Shaping a helical binder for a PspA/IM30 family protein

A lone tryptophan, set among leucines and a valine, marked one end of the binding site on the target, a PspA/IM30 family protein from Gemmatimonadota. Farther along, the site mixed nonpolar side chains with charged ones. The binder was a 74-residue miniprotein with three helices.

Target sequence: MTEESDPHVSETNVDRLWENLKRGLQDGAELAMNKAEELTQVGRARLDVAAAKTRLGRLQAELGGLAFTRLEAGNHVSDEDAEVSALRDQIRQATAELQDAEEAHSDVRRNPGTDQA

Starting binder: SSLLKKKVRIVKKLIKMTTDYVKERVKNGASAKVMKKIGKFLLANVIEKLLDDDDEEAIDELYDEINEALDAVQ

Modelled complex:
């Protein structure tokens, strides 16, 4: 009885989905890249948001690690420090890129059939 | 919902399986950049077919997991 709630969630469905994924990965750039361009605008926008989040998170973690190292050594964290200043600039850029990606995602969701025609 | 949780579980399994396969291919000489991109697009396609857009928080979390897992491949 519970198996008929949705066949998409069975272990057989996982194996079938994996075989399809693996075939795409095995076919490599020649075929899979062409089919990857069929990904919807919403899906691509979501990937861009996820990528921007990951980059921003890594930069923030790097700054946190640098700040920890400075403070453990009894030093200050200062915007005159070249390493701090470089990470700060990169975080600004990554924050702007995330905002742009989120706006693009919002725009595509608002008009899913009219963009990129 | 119980169905949403099952779908998320399936996608998380596929993320791990894809990441492990990509790691093996890169270890054997495939381009990390290319394999990561293909893996991300194929997994995104699975999410689009398996989950409804009204599951936004679950979908966003899965996309984050895809990107974090595959970007860790070197």
């Amino acid at each position: 009885m519970t198996e008929e709630s949705d066949p998409h969630v069975s272990e057989t469905n996982v194996d079938r989905l994996w075989e399809n994924l693996k075939r795409g990965l095995q076919d490599g750039a020649e075929l899979a890249m062409n089919k990857a361009e069929e990904l919807t605008q919403v899906g691509r926008a979501r990937l861009d948001v996820a990528a921007a989040k990951t980059r921003l998170g890594r930069l923030q973690a790097e700054l946190g690690g640098l700040a920890f190292t400075r403070l453990e050594a009894g030093n200050h964290v200062s915007d005159e420090d070249a390493e701090v200043s470089a990470l700060r600039d990169q975080i600004r850029q990554a924050t702007a890129e995330l905002q742009d990606a989120e706006e693009a995602h919002s725009d595509v969701r608002r008009n899913p059939g009219t963009d990129q025609a | 919902s119980s169905l949403l949780k099952k779908k998320v579980r399936i996608v998380k399994k596929l993320i791990k399986m894809t990441t492990d396969y990509v790691k093996e291919r890169v270890k054997n000489g495939a381009s990390a950049k290319v394999m990561k991109k293909i893996g991300k697009f194929l997994l995104a396609n699975v999410i689009e077919k398996l989950l409804d857009d009204d599951d936004e928080e679950a979908i966003d979390e899965l996309y984050d997991e895809i990107n974090e897992a595959l970007d860790a491949v070197q």

All structures and binding effects described here were computed, and only experiments could confirm them. Each step altered the parent sequence, meaning the best design found up to that point.

Step 1 made the change I38R in the binder's second helix, where isoleucine had rested against target Leu25, Gly28, Ala29 and Ala32. It was predicted to stabilize the complex and entered the parent sequence. The arginine only grazed target Gly24, Leu25 and Ala29, but binder Glu48 and Glu56 gained salt bridges to target Arg46, so the benefit may have been indirect.

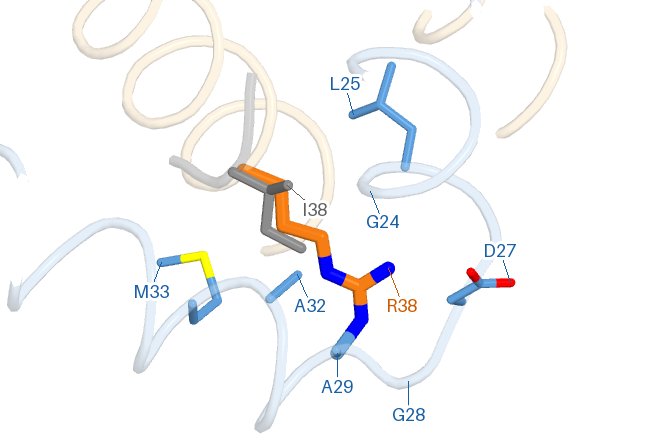
I38R, with the old side chain gray, the new one orange, and target residues including Gly24, Leu25 and Ala29 blue. In every panel, a dashed line is a polar contact in that particular model; the discussion ignores those that don't recur across predictions.

Step 2, M17K, replaced a first-helix methionine that lay against target Trp18. Predicted binding was essentially unchanged, and the parent sequence stood. Lysine touched target Val14 and Trp18, its hydrocarbon stem probably standing in for methionine.

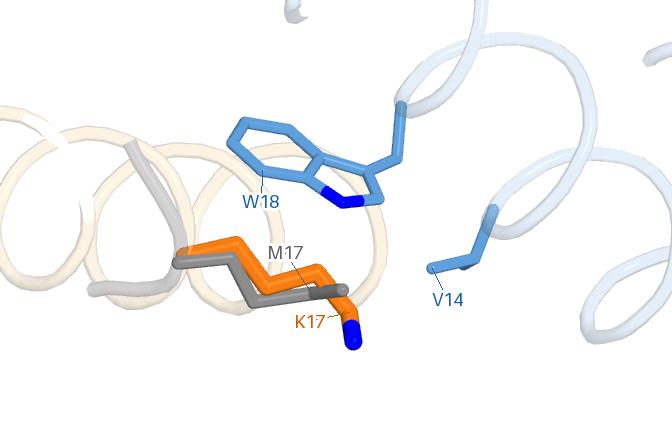
M17K beside target Val14 and Trp18.

In step 3, E48R reversed the charge of a second-helix glutamate that contacted target Gly43 and paired with Arg46. The variant was a far poorer predicted binder and was discarded. The binder shifted, the new arginine made only glancing contacts, and binder Glu56 lost its salt bridge to target Arg109. Repulsion from the target's arginines was a likely cause.

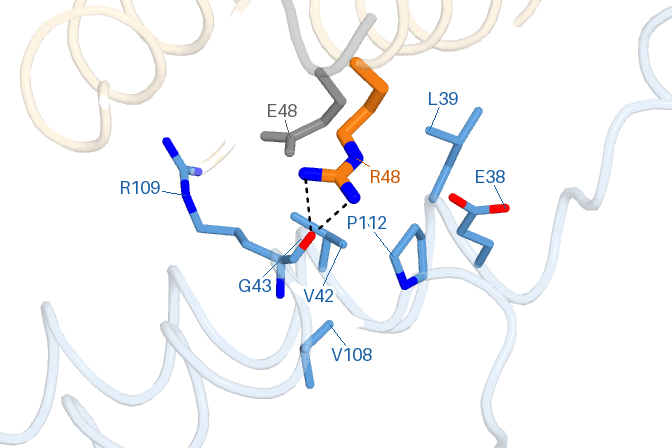
E48R with target Glu38, Leu39, Gly43 and Arg109.

Step 4 tested L42K in the second helix, where leucine had nestled against target Leu21, Gly24 and Leu25. The change was predicted to destabilize the complex greatly and was not kept. With the binder repositioned, lysine merely brushed target Ala32, Met33 and Glu37, while binder Tyr21 left target Trp18 and Lys22. The nonpolar patch presumably could not accommodate a charge.

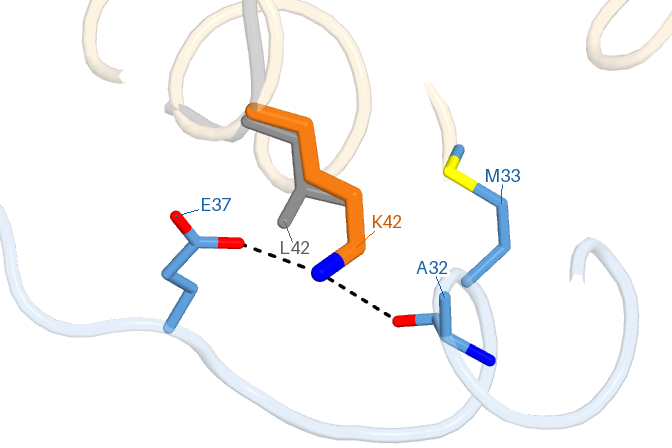
L42K near target Ala32, Met33 and Glu37, with the old binder laid onto the new pose.

Step 5, R38L, exchanged the arginine that skimmed target Gly24, Leu25 and Ala29. This design was predicted to bind more weakly, so arginine stayed. Leucine settled against target Leu25 and Gly28, but the bridge from binder Glu56 to target Arg46 disappeared. As with isoleucine, closer nonpolar packing here seemed to come at the expense of charge pairing elsewhere.

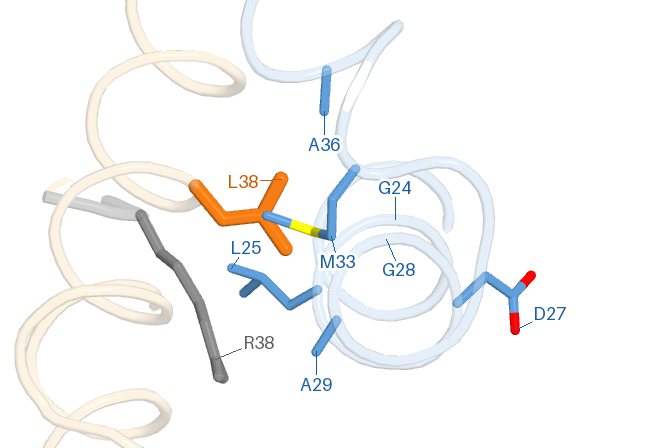
R38L among target Gly24, Leu25, Gly28 and Ala29.

Step 6 introduced L14Y at a first-helix leucine that met target Leu17, Trp18 and Leu21. The result was a poorer predicted binder and was set aside. Tyrosine touched target Val14, Leu17 and Trp18 and hydrogen-bonded to the Val14 backbone, but it gave up Leu21. Binder Glu48 also lost its bridge to target Arg46, suggesting that the larger ring disturbed the wider fit.

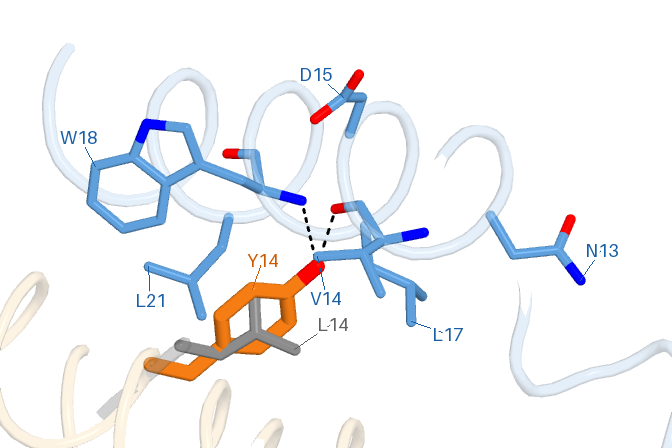
L14Y with target Val14, Leu17, Trp18 and Leu21.

In step 7, L42F put an aromatic ring in place of the leucine facing target Leu21, Gly24 and Leu25. The change was predicted to destabilize the complex, and leucine was retained. Phenylalanine lay against target Met33 instead, and binder Arg25 lost its hydrogen bond to the backbone of target Leu25. The ring was probably a poor match for the space leucine had filled.

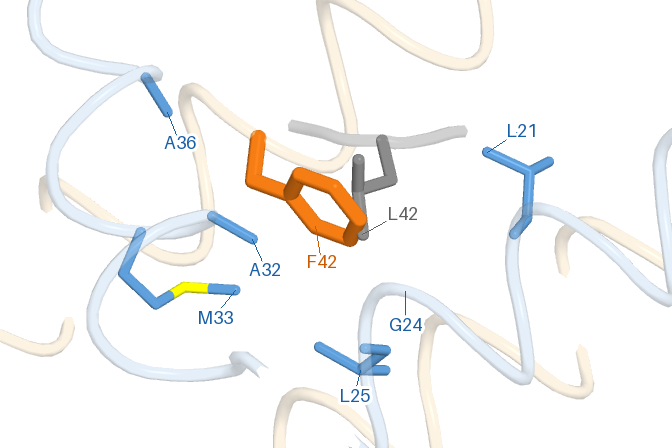
L42F with target Leu21, Gly24, Leu25 and Met33.

Step 8, N45I, altered a second-helix asparagine that scarcely reached target Leu39. The variant was predicted to bind more weakly and was dropped. Isoleucine made firmer contact with target Ala36 and Leu39, yet the hydrogen bond from binder Arg25 to target Leu25 was lost, which may have outweighed the added packing.

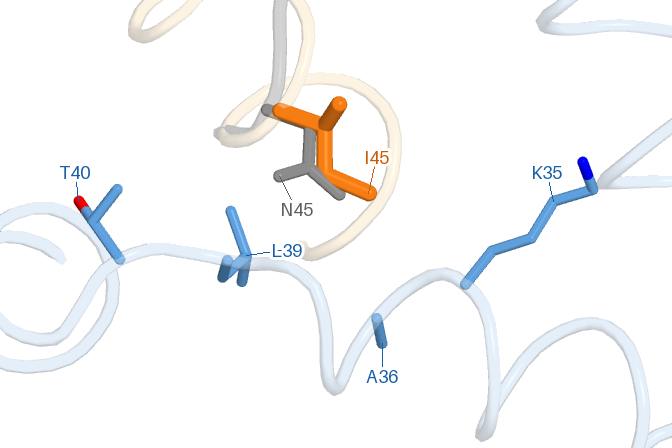
N45I beside target Ala36 and Leu39.

Step 9 moved to the third helix with N67H, where asparagine had touched target Ala51 and hydrogen-bonded to Thr54. The predicted stability of the complex stayed about level, leaving the parent sequence as it was. Histidine covered target Ala50, Ala51 and Thr54, and binder Asp71 paired with target Arg58. These gains perhaps balanced the missing hydrogen bond.

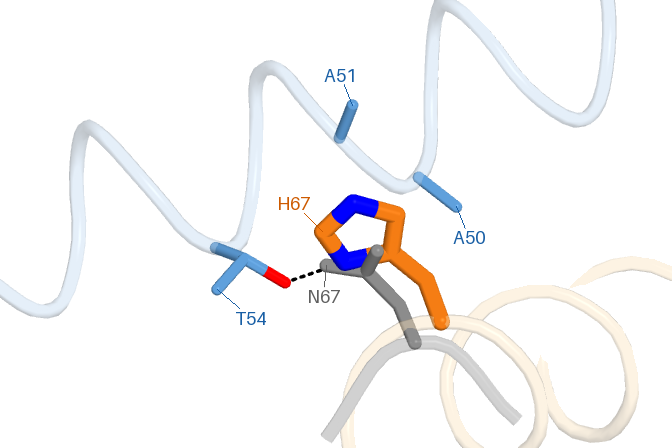
N67H with target Ala50, Ala51 and Thr54.

Step 10 made the change K6R in the first helix, where lysine had only a faint contact with target Asp6. The design was predicted to bind more tightly and became the parent sequence. Arginine leaned on target Val9, and binder Glu56 added packing against target Arg109. The longer side chain may have steadied this end of the interface while preserving its charge.

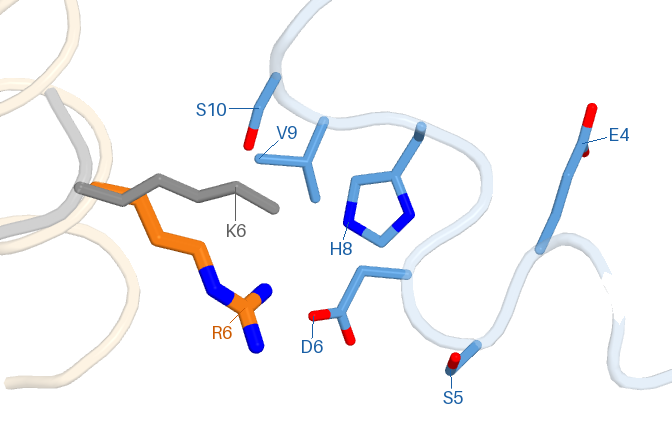
K6R near target Asp6 and Val9.

In step 11, Y63L replaced a third-helix tyrosine that spanned target Gly43, Arg46 and Leu47. A far poorer predicted binder resulted, and the change was rejected. Leucine reached target Arg46 and Ala50 but neither Gly43 nor Leu47, and binder Asp64 lost its salt bridge to target Lys53. The broad ring had probably helped to seat this helix.

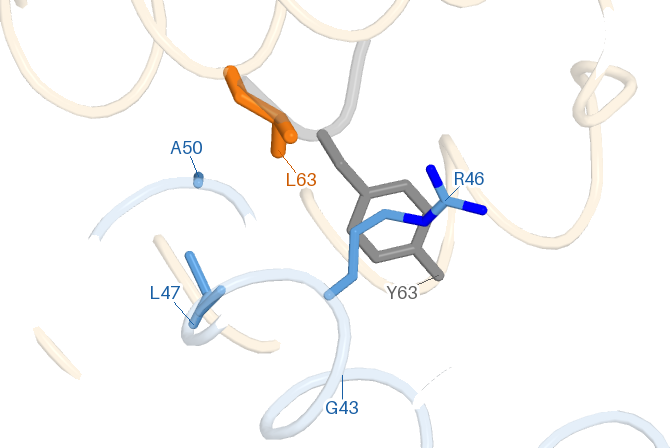
Y63L with target Gly43, Arg46, Leu47 and Ala50.

Step 12 combined K37H+Y63L. The second-helix lysine had lightly touched target Met33 and Glu37, while the tyrosine covered target Gly43, Arg46 and Leu47. The pair was predicted to destabilize the complex severely, and neither change was kept. Histidine found no lasting partner, leucine met target Arg46, Leu47 and Ala50, and binder Glu56 lost its bridges to target Arg46 and Arg109. Given step 11, removing tyrosine could have been enough, and the histidine offered no evident rescue.

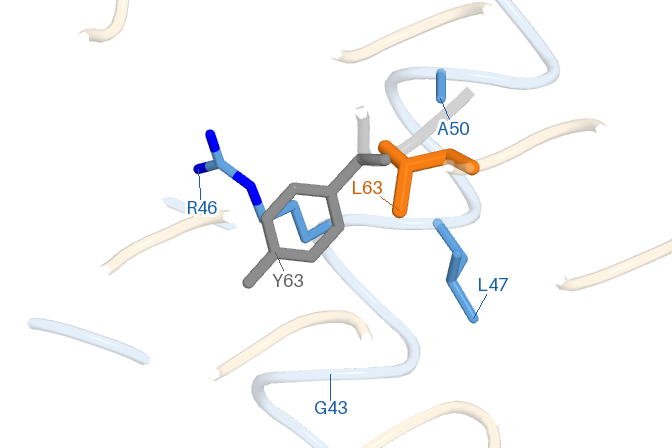
Y63L in the paired variant, beside target Arg46, Leu47 and Ala50.

Step 13 repeated L42F, now alongside binder Arg6, again removing the leucine that contacted target Leu21, Gly24 and Leu25. This variant was predicted to bind much more weakly and was discarded. Phenylalanine held only target Leu21, and binder Arg25 once more lost its hydrogen bond to target Leu25. Shape, as well as hydrophobicity, appeared to matter here.

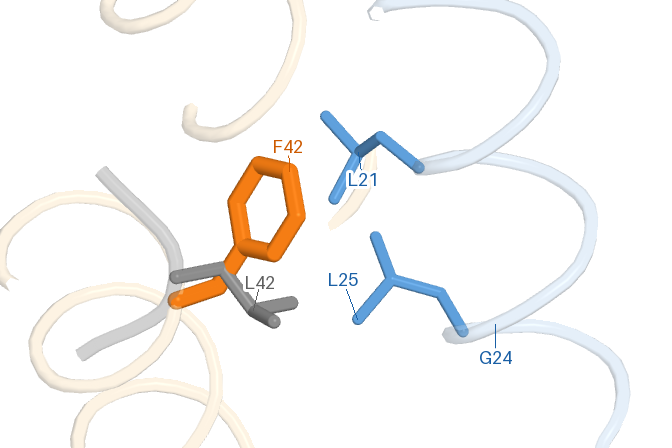
L42F beside target Leu21, Gly24 and Leu25.

Step 14, I59L, moved the branch point of a third-helix side chain lying against target Arg46. The variant was a poorer predicted binder, so isoleucine remained. Leucine touched the same arginine, while binder Phe41 lost contact with target Glu37. These contacts did not clearly explain the result.

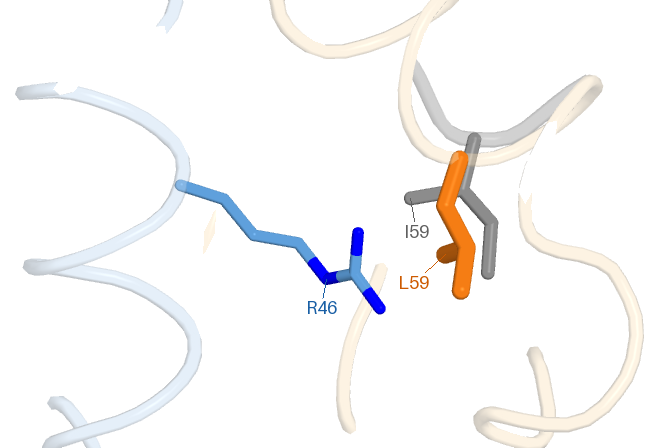
I59L next to target Arg46.

Step 15 introduced F41I+N67V. The second-helix phenylalanine had contacted target Met33, Glu37 and Leu47, and the asparagine had touched target Ala50 and hydrogen-bonded to Thr54. Together the changes were predicted to stabilize the complex, and both joined the parent sequence. Isoleucine met target Met33, Glu37 and Leu39, valine rested on target Ala50 and Thr54, and binder Leu42 gained contact with target Met33. Compact nonpolar side chains may have fitted these surfaces better, although neither change was tested alone.

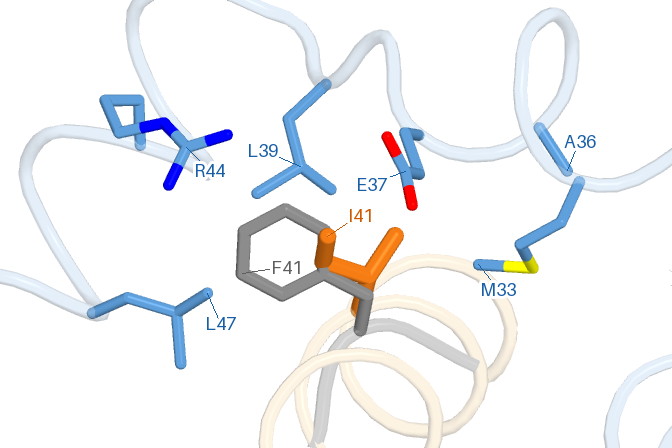
F41I with target Met33, Glu37, Leu39 and Leu47.

In step 16, E56W+D64N replaced two third-helix acids. The glutamate had paired with target Arg46 and Arg109, and the aspartate with target Lys53. The design was predicted to bind far more weakly and was not carried forward. The binder moved, bringing tryptophan onto target Leu47, Ala50, Ala51 and Thr54 and leaving asparagine without a stable contact. Lost charge pairing was a plausible cause, but the effects of the two changes could not be separated.

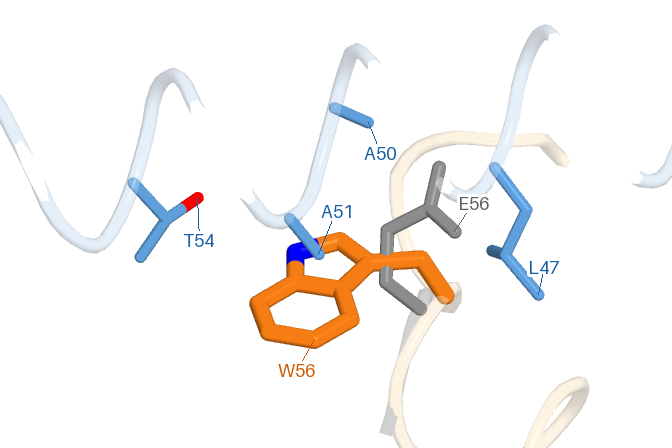
E56W with target Leu47, Ala50, Ala51 and Thr54, the old binder superimposed on the new pose.

Step 17, M17W, enlarged the binder side chain resting on target Trp18. The variant was predicted to bind about as tightly as the parent sequence, which kept its methionine. Tryptophan contacted target Val14 and Trp18, just as lysine had, suggesting a tolerant position where extra bulk added little.

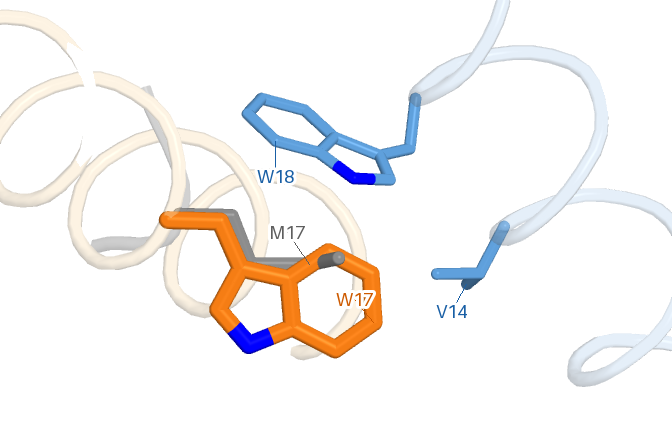
M17W beside target Val14 and Trp18.

Step 18 tested E48H+Y63W, replacing the glutamate paired with target Arg46 and the tyrosine lying over target Arg46 and Leu47. The combination was predicted to destabilize the complex strongly and was rejected. In an altered binding orientation, histidine touched target Gly43 and Arg46 without a salt bridge, and tryptophan retained only Leu47. The missing charge, the larger ring or both may have been responsible.

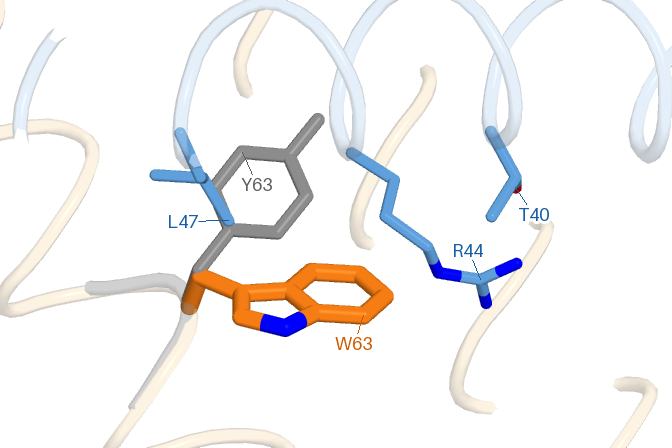
Y63W near target Thr40, Arg44 and Leu47, with the old binder overlaid on the new pose.

The best design overall came from step 15 and carried K6R+I38R+F41I+N67V. It was a far better predicted binder than the starting sequence, and its interface was modelled with confidence.

Final binder: SSLLKRKVRIVKKLIKMTTDYVKERVKNGASAKVMKKRGKILLANVIEKLLDDDDEEAIDELYDEIVEALDAVQ

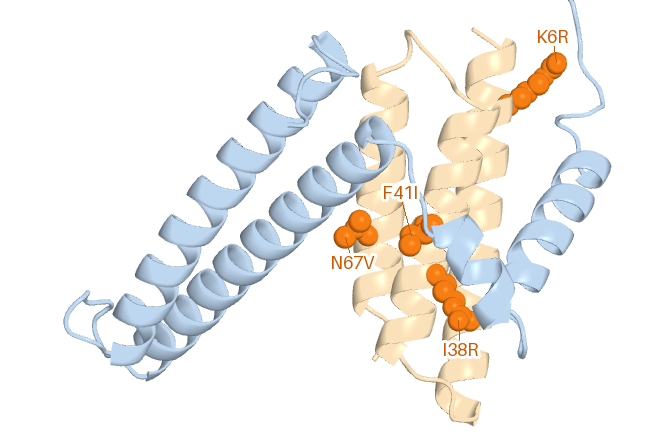
The whole final complex, with the target pale blue, the binder pale orange and the side chains that differ from the start as orange spheres.

Taken together, the predictions favored a nonpolar face against the target's stretch from Val14 to Leu25, with Trp18 at its heart. Binder Leu14 and Leu42 did best as leucines, supported by Tyr21 and by the hydrogen bond from Arg25 to the target backbone. Binder position 17 accepted varied long side chains. Arginine was preferred at binder positions 6 and 38, the latter pairing with target Glu30 in the final model, and binder Ile41 and Val67 were favored as a pair.

Against the target's basic region, the predictions favored acids: binder Glu48, Glu56 and Asp60 around target Arg46, with Glu56 also reaching target Arg109, and binder Asp64 and Asp71 opposite target Lys53 and Arg58. Binder Ile59 and Tyr63 supplied the packing among these charges. The models argued against charge or aromatic bulk at binder position 42, tyrosine at 14, isoleucine at 45, leucine at 38, 59 or 63, and designs that gave up acids facing the target's basic side chains.